# Reading the interface of a minibinder against a Cupriavidus isomerase

The most distinctive residue at this site is a tyrosine on a target loop, just past a helical histidine and near a patch of prolines and valine. The target is 5-carboxymethyl-2-hydroxymuconate isomerase from Cupriavidus, and the design facing it is a 90-residue minibinder.

Target sequence: MPHLITETTRQLADRIDFAQVFAGVHRELAGHGYAQLADLKSRLLVAEVALTGDDPEAGFIVTHLVMTNARPEPVQAAMAAVVLAHTAAAVRQAAFAGNVQVCVLHRLAAQGTYGKTVVVSPGAA

Starting binder sequence: NEEIELAKKLLEAAIKKELKDEKYKGYEPVVFGWEDDDDDDDEKLYVFVLMLKDKNGNIVPLAGIDLYEDEELGKELKKDFEKRFKEALK

Structure prediction before any mutation:
Amino acid sequence: MPHLITETTRQLADRIDFAQVFAGVHRELAGHGYAQLADLKSRLLVAEVALTGDDPEAGFIVTHLVMTNARPEPVQAAMAAVVLAHTAAAVRQAAFAGNVQVCVLHRLAAQGTYGKTVVVSPGAA
Amino acid sequence: NEEIELAKKLLEAAIKKELKDEKYKGYEPVVFGWEDDDDDDDEKLYVFVLMLKDKNGNIVPLAGIDLYEDEELGKELKKDFEKRFKEALK
Repeated sequence: MPHLITETTRQLADRIDFAQVFAGVHRELAGHGYAQLADLKSRLLVAEVALTGDDPEAGFIVTHLVMTNARPEPVQAAMAAVVLAHTAAAVRQAAFAGNVQVCVLHRLAAQGTYGKTVVVSPGAA
Repeated sequence: NEEIELAKKLLEAAIKKELKDEKYKGYEPVVFGWEDDDDDDDEKLYVFVLMLKDKNGNIVPLAGIDLYEDEELGKELKKDFEKRFKEALK
């Protein structure tokens, strides 16, 4: 089940509401049937030191899509396109002054070694 | 997986019969399926998605459709999937 690990710069993290970006990504991924909504887990990591090439005004947003089983390549491409579209839209809405590279990397975890359990809280879903 | 390939072929054929609306002219149905390995119970979950391929080979997702698991993969899967595909084609 997909994990989204998004890495970016402080400047972009301060300008973009990534909670809303993740919510939109999750809704669209689940709406297309690529993943179950409850299994999608996303987090933002902000780099203490970041540089794009030699341009201190440029930024990046890199998302790792981690999966335990390979989807057919067209499905994985469609999932990446969802992430790219939502992320790029958020950059445009933030009116960031520098160029921003938005990237998605697929990562495959070994199927037989992925562990998951749900610790159920009384009164929670 | 032989079950996934069979279901894919059946679903593509059924959807092709339903793709008669002029807005789908030039599109071919493509169904992709995989086995969900994050299942904690005894049942295997099979996931199928419908996409369309245009005349240039570009893949376009058709409305978000996923399959629900059921106790009888063949019978209930086919019934629920066909219902959801017909609704997505509206």

All the structures here are computational predictions, and the outcomes come from evaluating their interfaces rather than from measurement. Each candidate changes the current lead, meaning the best binder design so far, and is compared with it.

## Candidate 1: Ala63Gly

Of the two, the starting design and the Ala63Gly variant, the better predicted binder is the variant, by a wide margin. Ala63, on the binder's third strand, only grazes target His32, while glycine sits lightly against both Gly31 and His32 of the target. Elsewhere, binder Val49 gains packing against target Val75, and binder Trp34 loses its packing against target Tyr34.

Removing the methyl group probably lets the strand settle closer to the end of the target helix. This variant becomes the current lead.

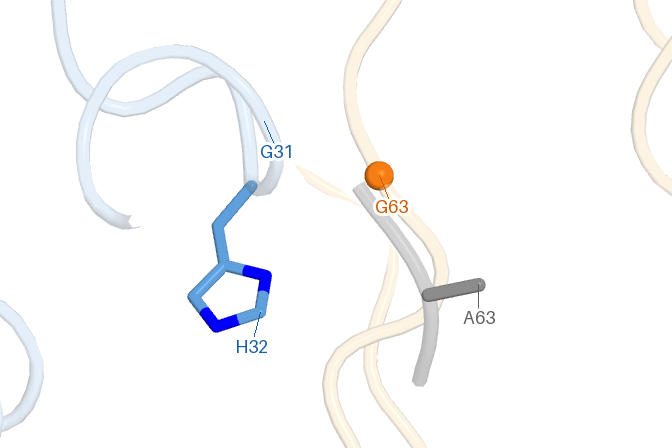
Ala63Gly beside target Gly31 and His32, with the old binder laid onto the new pose, the old side chain in gray, the new residue in orange and target residues in blue. In every panel, a dashed line is a polar contact in that particular model; a bond that most other predictions lack is treated as absent in the text.

## Candidate 2: Asp36Leu

If Asp36Leu is introduced, binding is predicted to weaken. Asp36, on the binder's first strand, makes only glancing contact with target Asn69, whereas leucine packs against it. More contact need not mean a better match: asparagine offers a polar amide, and a leucine side chain cannot hydrogen bond to it, which may explain the loss. Asp36 stays.

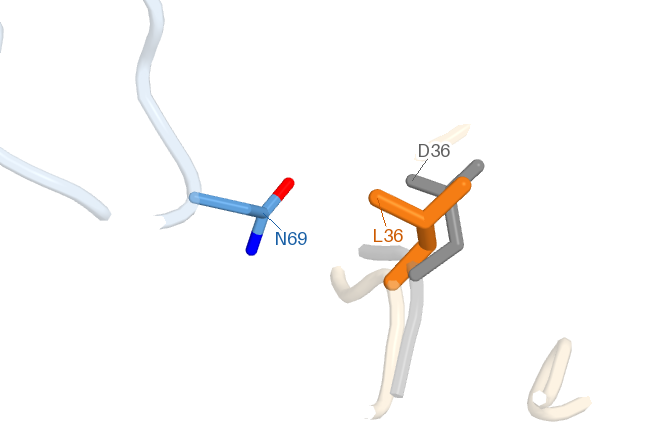
Asp36Leu next to target Asn69.

## Candidate 3: Asp37Glu/Lys83Glu

With Asp37Glu/Lys83Glu, the modelled complex holds together about as well as before. Binder loop residue Asp37 hydrogen bonds to target Gln111, while the longer glutamate merely brushes target Met1, Asn69 and Gln111. Position 83, on the binder's second helix, has no lasting target contact with either charge.

That hydrogen bond seems dispensable, although the two changes could be offsetting each other. Neither is carried forward.

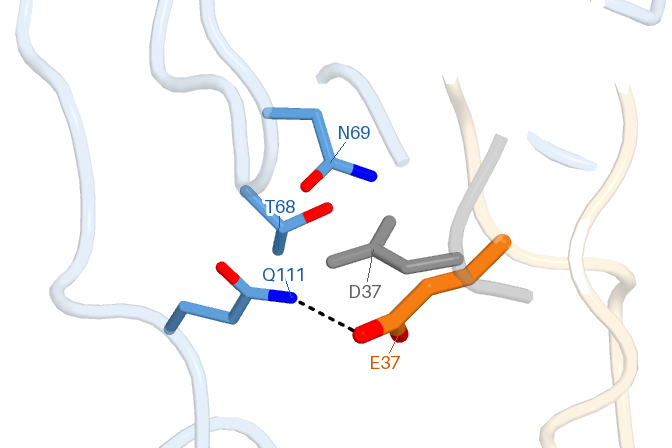
Asp37Glu with target Thr68, Asn69 and Gln111.

## Candidate 4: Pro61Ser

Evaluating Pro61Ser suggests poorer predicted binding. Pro61, on the binder's third strand, rests against target His32. Serine keeps that contact and even adds a hydrogen bond to the histidine, but binder Val49 loses its packing with target Val75.

Proline's rigid, nonpolar ring may suit the histidine and hold the local backbone in a way that the hydrogen bond cannot replace. The current lead keeps Pro61.

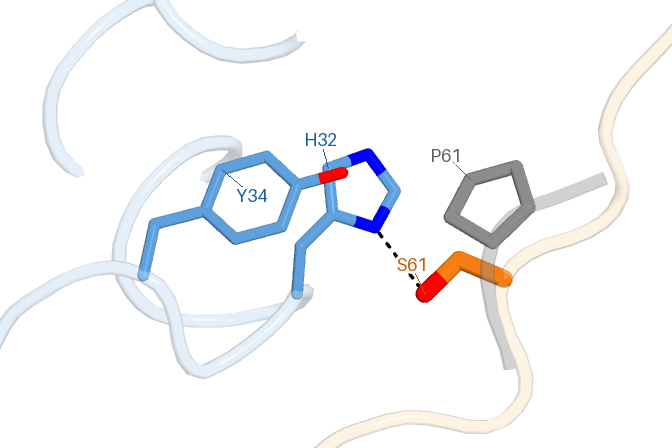
Pro61Ser with target His32 and Tyr34.

## Candidate 5: Phe32Tyr

Between the current lead and the Phe32Tyr variant, the predictions favor the variant. Both rings, projecting from the binder's first strand, lie against target Pro72, Pro74 and Val75. Aromatic faces generally pair well with proline rings, and tyrosine preserves that pairing while adding a polar tip. The partners are the same, so the contacts don't explain the gain. Tyr32 joins Gly63 in the current lead.

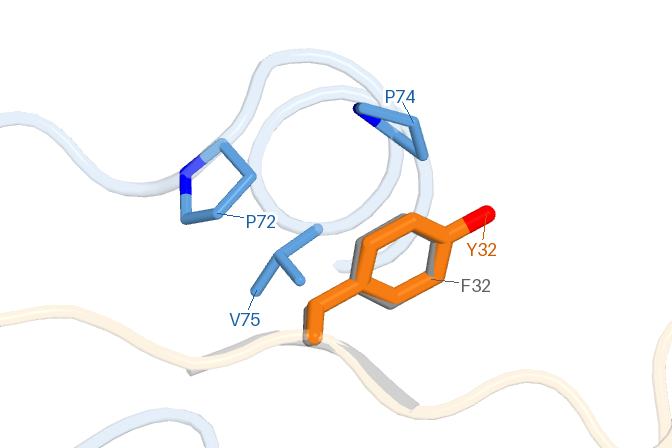
Phe32Tyr with target Pro72, Pro74 and Val75.

## Candidate 6: Ile59Leu

If Ile59Leu is introduced, binding is expected to stay about the same. Ile59, on the binder's third strand, skims target Tyr34 and Ala78, and leucine skims target Pro74 instead. Trading one marginal contact for another with an equally sized hydrophobic side chain plausibly makes little difference. Ile59 is retained.

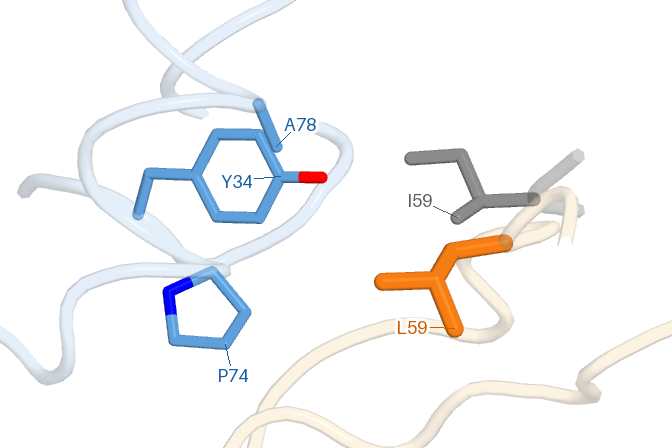
Ile59Leu with target Tyr34, Pro74 and Ala78.

## Candidate 7: Val49Gly

Owing to Val49Gly, the predicted complex weakens sharply. In the current lead, Val49 reaches from the second strand to target Tyr34 and Val75. The variant cannot be placed reliably on the target, so there are no new contacts to interpret.

Removing valine probably leaves a gap in the hydrophobic interface, and may also loosen the binder's sheet, since valine favors strands much more than glycine does. The change is dropped.

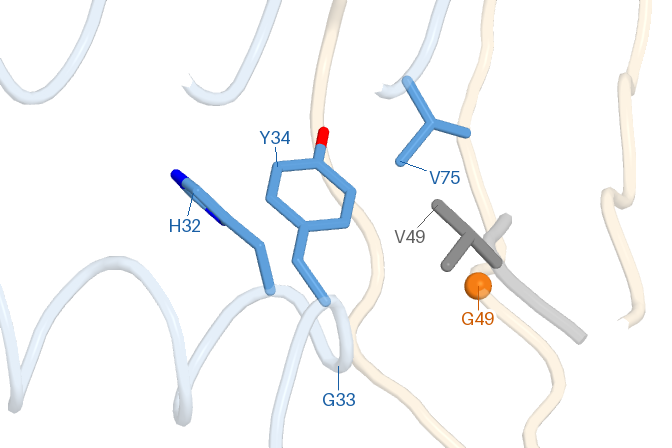
Val49Gly with target His32, Gly33, Tyr34 and Val75.

## Candidate 8: Tyr32Asn/Pro61Tyr

Modelling Tyr32Asn/Pro61Tyr suggests much poorer binding. Beforehand, binder Tyr32 covers target Pro72, Pro74 and Val75, and binder Pro61 meets target His32. Afterward, no trustworthy bound arrangement emerges.

Asparagine gives up the aromatic surface at one patch, while tyrosine adds considerable bulk at the other. Either could be disruptive, and their effects cannot be separated here. Both are discarded.

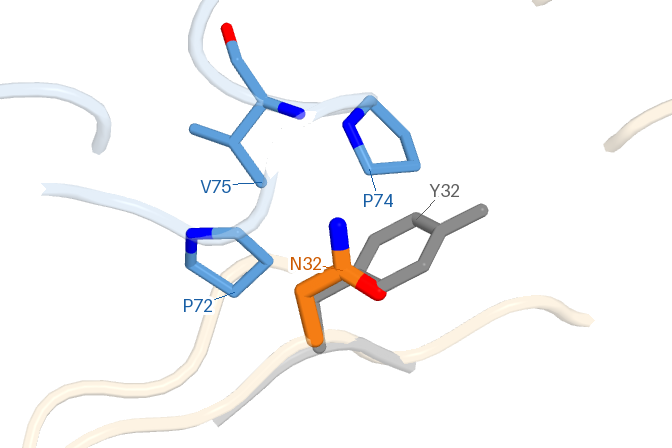
Tyr32Asn near target Pro72, Pro74 and Val75, with the variant laid onto the earlier design's pose.

## Candidate 9: Gly63Ala

Of the current lead and the Gly63Ala variant, the better predicted binder is the current lead. Binder Gly63 lightly touches target Gly31 and His32, and restoring alanine leaves only the slight His32 contact. This reverses the first candidate, now with binder Tyr32 present, and supports the idea that even a methyl group hinders the strand's approach. Gly63 stays.

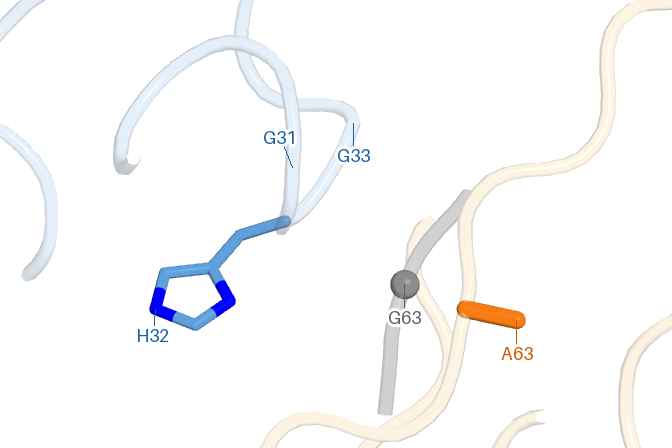
Gly63Ala with target Gly31, His32 and Gly33.

## Candidate 10: Glu3Lys

If Glu3Lys goes into the binder, predicted binding stays much as it was. Position 3 is on the first helix, where neither glutamate nor lysine keeps up any contact with the target. The charge reversal is presumably too remote to matter, and it is not adopted.

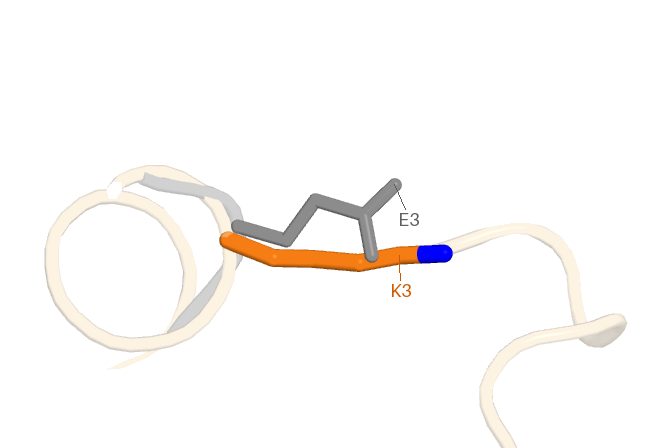
Glu3Lys, with no target residue close enough to be drawn.

## Candidate 11: Pro61Gly/Asp66Ser

Owing to Pro61Gly/Asp66Ser, the modelled complex weakens. Both changes trim the binder's third strand. Proline's packing against target His32 shrinks to a faint touch with glycine, and the hydrogen bond from Asp66 to target Gln36 disappears with serine.

Binder Val49 picks up packing against target Gly33, apparently too little to compensate. Either lost interaction could be responsible, and the current lead stands.

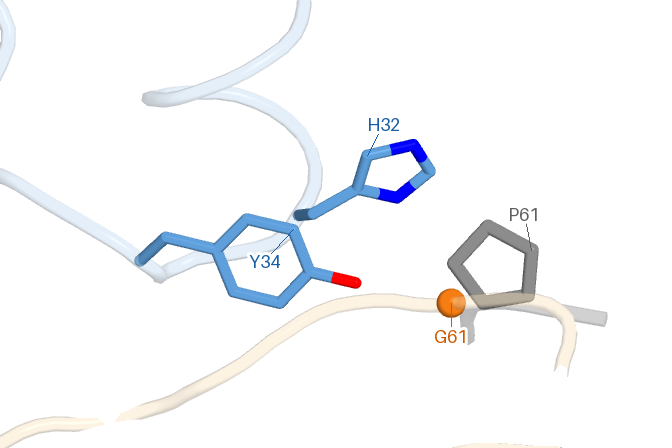
Pro61Gly with target His32 and Tyr34.

## Candidate 12: Gly63Glu/Asp66Met

The prediction for Gly63Glu/Asp66Met points to far poorer binding. Glutamate at binder position 63 only grazes target Gly31 and His32, as glycine does, while methionine forfeits Asp66's hydrogen bond to target Gln36. Binder Pro61 also stops packing against target His32.

New packing appears from binder Trp34, Asp37 and Met51 to target Tyr34, Asn69 and Val75, respectively. One reading is that the binder tilts, lifting its third strand away, though neither change can be blamed alone. Neither is kept.

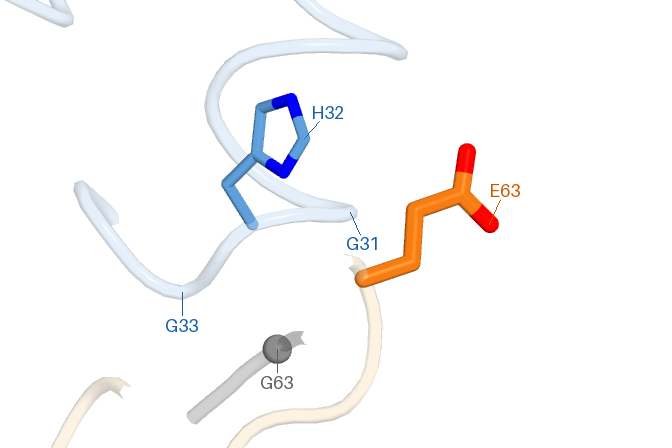
Gly63Glu with target Gly31, His32 and Gly33.

## Candidate 13: Asp38Ser/Met51Tyr

Between the current lead and the Asp38Ser/Met51Tyr variant, the current lead is by far the better predicted binder. Its loop residue Asp38 lies against target Met1 and hydrogen bonds to that residue's backbone and to target Thr68. Its Met51, on the second strand, leans on target Tyr34. The variant has no dependable placement on the target.

A rigid ring may not fit where flexible methionine does, and serine may not sustain the loop's bonds, but neither explanation is tested alone. The pair is set aside.

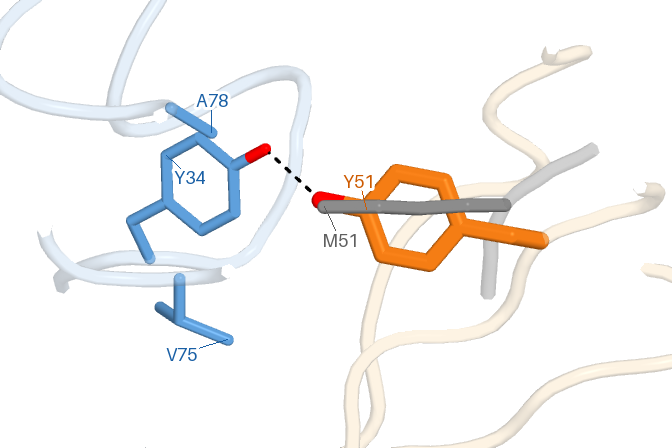
Met51Tyr with target Tyr34, Val75 and Ala78.

## Candidate 14: Asp37Glu/Pro61Val

If Asp37Glu/Pro61Val is introduced, binding is expected to weaken. Binder position 37 loses its light touch on target Asn69, while valine at 61 still packs against target His32. Binder Asp36 gains a hydrogen bond to target Asn69, and binder Asp39 forms a salt bridge with target Lys116 but also approaches the like-charged target Asp39.

These mixed contacts don't clearly explain the decline. Asp37Glu is also part of the neutral third candidate, which casts suspicion on the loss of proline without proving it. The current lead is unchanged.

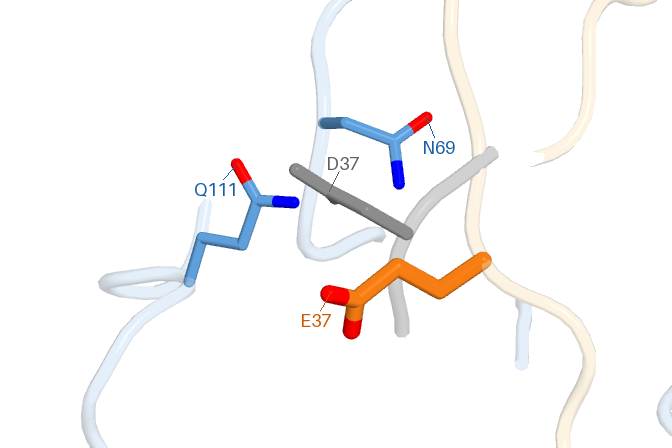
Asp37Glu with target Asn69 and Gln111.

## Candidate 15: Glu35Arg/Met51Leu

With Glu35Arg/Met51Leu, the computed complex weakens greatly. At position 35 on the binder's first strand, glutamate and arginine alike just brush target Asn69. At binder position 51, methionine's packing against target Tyr34 fades to marginal contact with leucine.

Leucine is hydrophobic too, but it is shorter and branched, so it may lack the reach. The charge reversal could also contribute. Both changes are left behind.

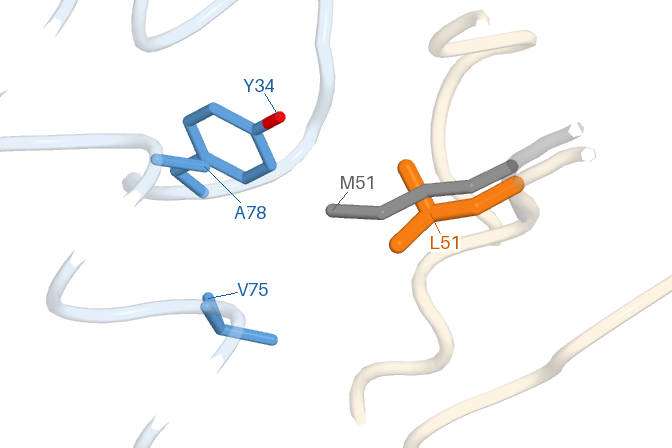
Met51Leu with target Tyr34, Val75 and Ala78.

## Candidate 16: Gly33Ser/Asp80Glu

Modelling Gly33Ser/Asp80Glu suggests better binding. Position 33, between the aromatic residues of the binder's first strand, grazes target Pro72 before and after. Position 80, on its second helix, makes no consistent target contact in either form.

The differences appear elsewhere: binder Trp34 packs against target Tyr34, binder Met51 against target Val75, and binder Asp36 hydrogen bonds to target Asn69. Serine may steady the strand, and glutamate generally suits a helix better than aspartate, so the credit belongs to the pair. Both enter the current lead.

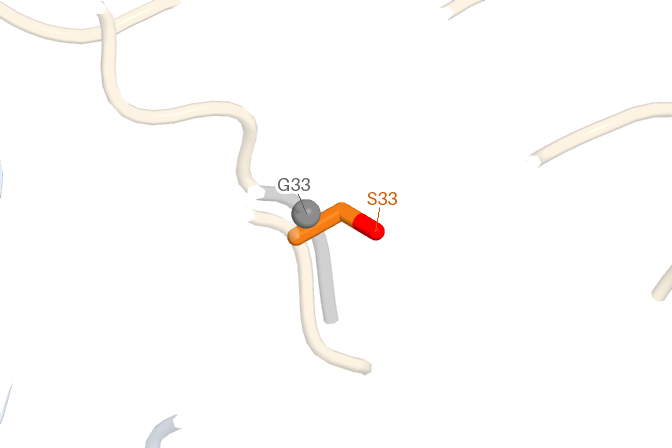
Gly33Ser, with no target residue near enough to be drawn.

## Candidate 17: Val49Leu

Of the current lead and the Val49Leu variant, the current lead is predicted to bind better. Binder Val49 now packs against target Tyr34, and leucine extends that to target Gly33 and Val75. Binder Pro61 also gains packing with target Tyr34, but binder Met51 loses its hold on target Val75.

The larger side chain may displace its neighbor. Taken with the glycine result, this suggests a space suited to valine's size and shape. Val49 stays.

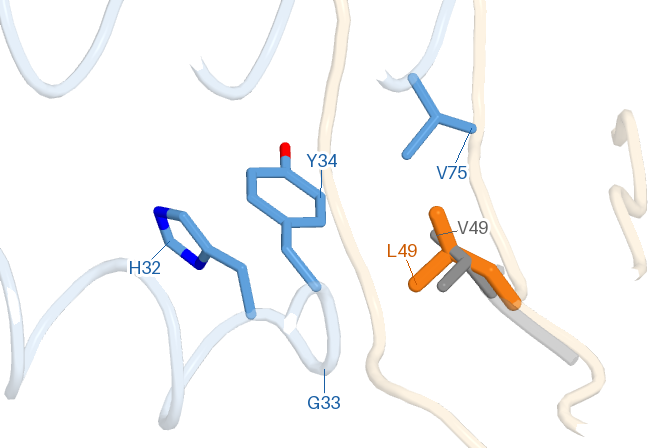
Val49Leu with target His32, Gly33, Tyr34 and Val75.

## Candidate 18: Lys78Glu

If Lys78Glu is introduced, binding is predicted to remain about the same. Neither side chain engages the target in a sustained way from this spot on the binder's second helix, which probably explains why its charge matters so little. The current lead keeps Lys78.

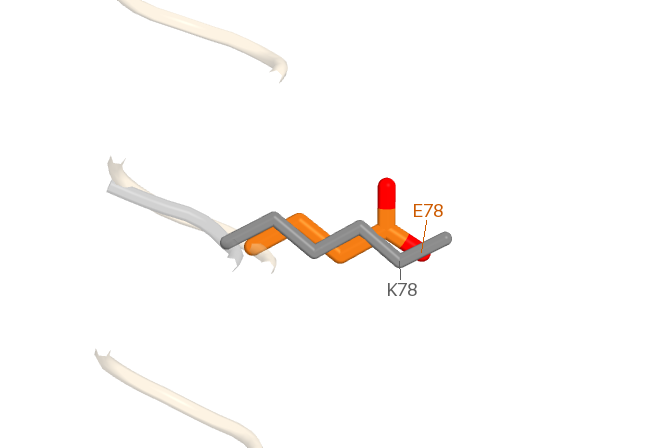
Lys78Glu, with no target residue within drawing range.

## Candidate 19: Gly64Glu

Owing to Gly64Glu, the predicted complex becomes much weaker. Gly64, on the binder's third strand, lightly touches target His32 and Gly33, and glutamate presses against both. Binder Asp36 loses its hydrogen bond to target Asn69, and binder Asp38 comes close to the negatively charged target Asp39.

There are gains too: a backbone hydrogen bond from binder Glu35 to target Asn69, and packing of binder Ile59 against target Ala78. The likely picture is a bulky, charged side chain wedged into a close approach, shifting the whole interface. The change is not kept.

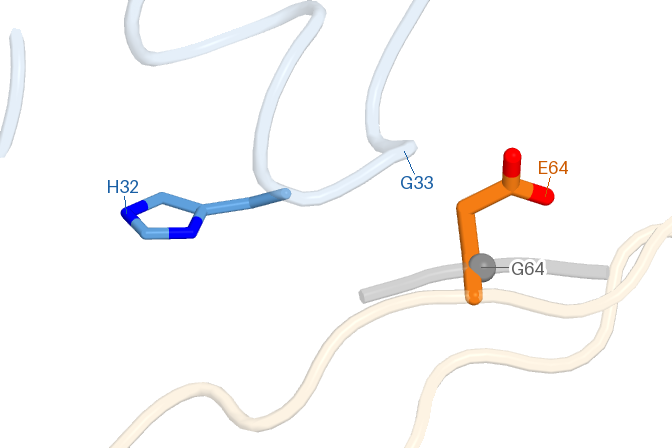
Gly64Glu with target His32 and Gly33.

## The resulting design: Phe32Tyr/Gly33Ser/Ala63Gly/Asp80Glu

The best design overall is candidate 16, which carries Phe32Tyr/Gly33Ser/Ala63Gly/Asp80Glu. It is predicted to bind far better than the starting design, and its interface is modelled with confidence.

Final binder sequence: NEEIELAKKLLEAAIKKELKDEKYKGYEPVVYSWEDDDDDDDEKLYVFVLMLKDKNGNIVPLGGIDLYEDEELGKELKKEFEKRFKEALK

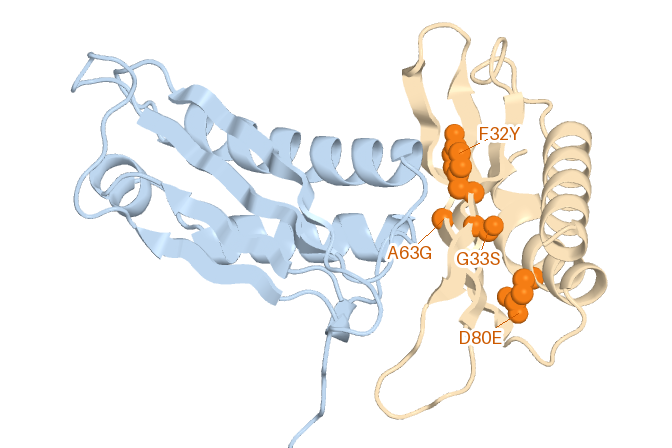
The whole final complex, with the target in pale blue, the binder in pale orange and the side chains that differ from the start as orange spheres.

## What this target wants from a binder

The predictions favor a sheet that lays well-fitted hydrophobic side chains over target Tyr34 and the nearby proline-rich patch. Binder Tyr32 covers target Pro72, Pro74 and Val75, and does better than phenylalanine. Binder Trp34, never varied here, meets target Tyr34, Arg71, Pro72 and Val75. On the second strand, valine at 49 is preferred to both glycine and leucine. Flexible methionine looks best at 51, although its replacements are only seen alongside other changes.

Opposite target His32, the predictions favor a low profile, with proline at binder position 61 and glycines at 63 and 64. Around the edge, aspartates at binder positions 36, 39 and 66 supply polar partners for target Asn69, Lys116 and Gln36, respectively. More negative charge there calls for care, since binder Asp36 already lies near target Asp39.

The predictions argue against adding bulk at those two glycines, replacing the proline, resizing the central hydrophobic residues or putting leucine opposite target Asn69. Charge reversals on the binder's helices make little difference. Several candidates gain contacts and still lose predicted binding, so judge each side chain by how it lets the whole sheet sit on the target.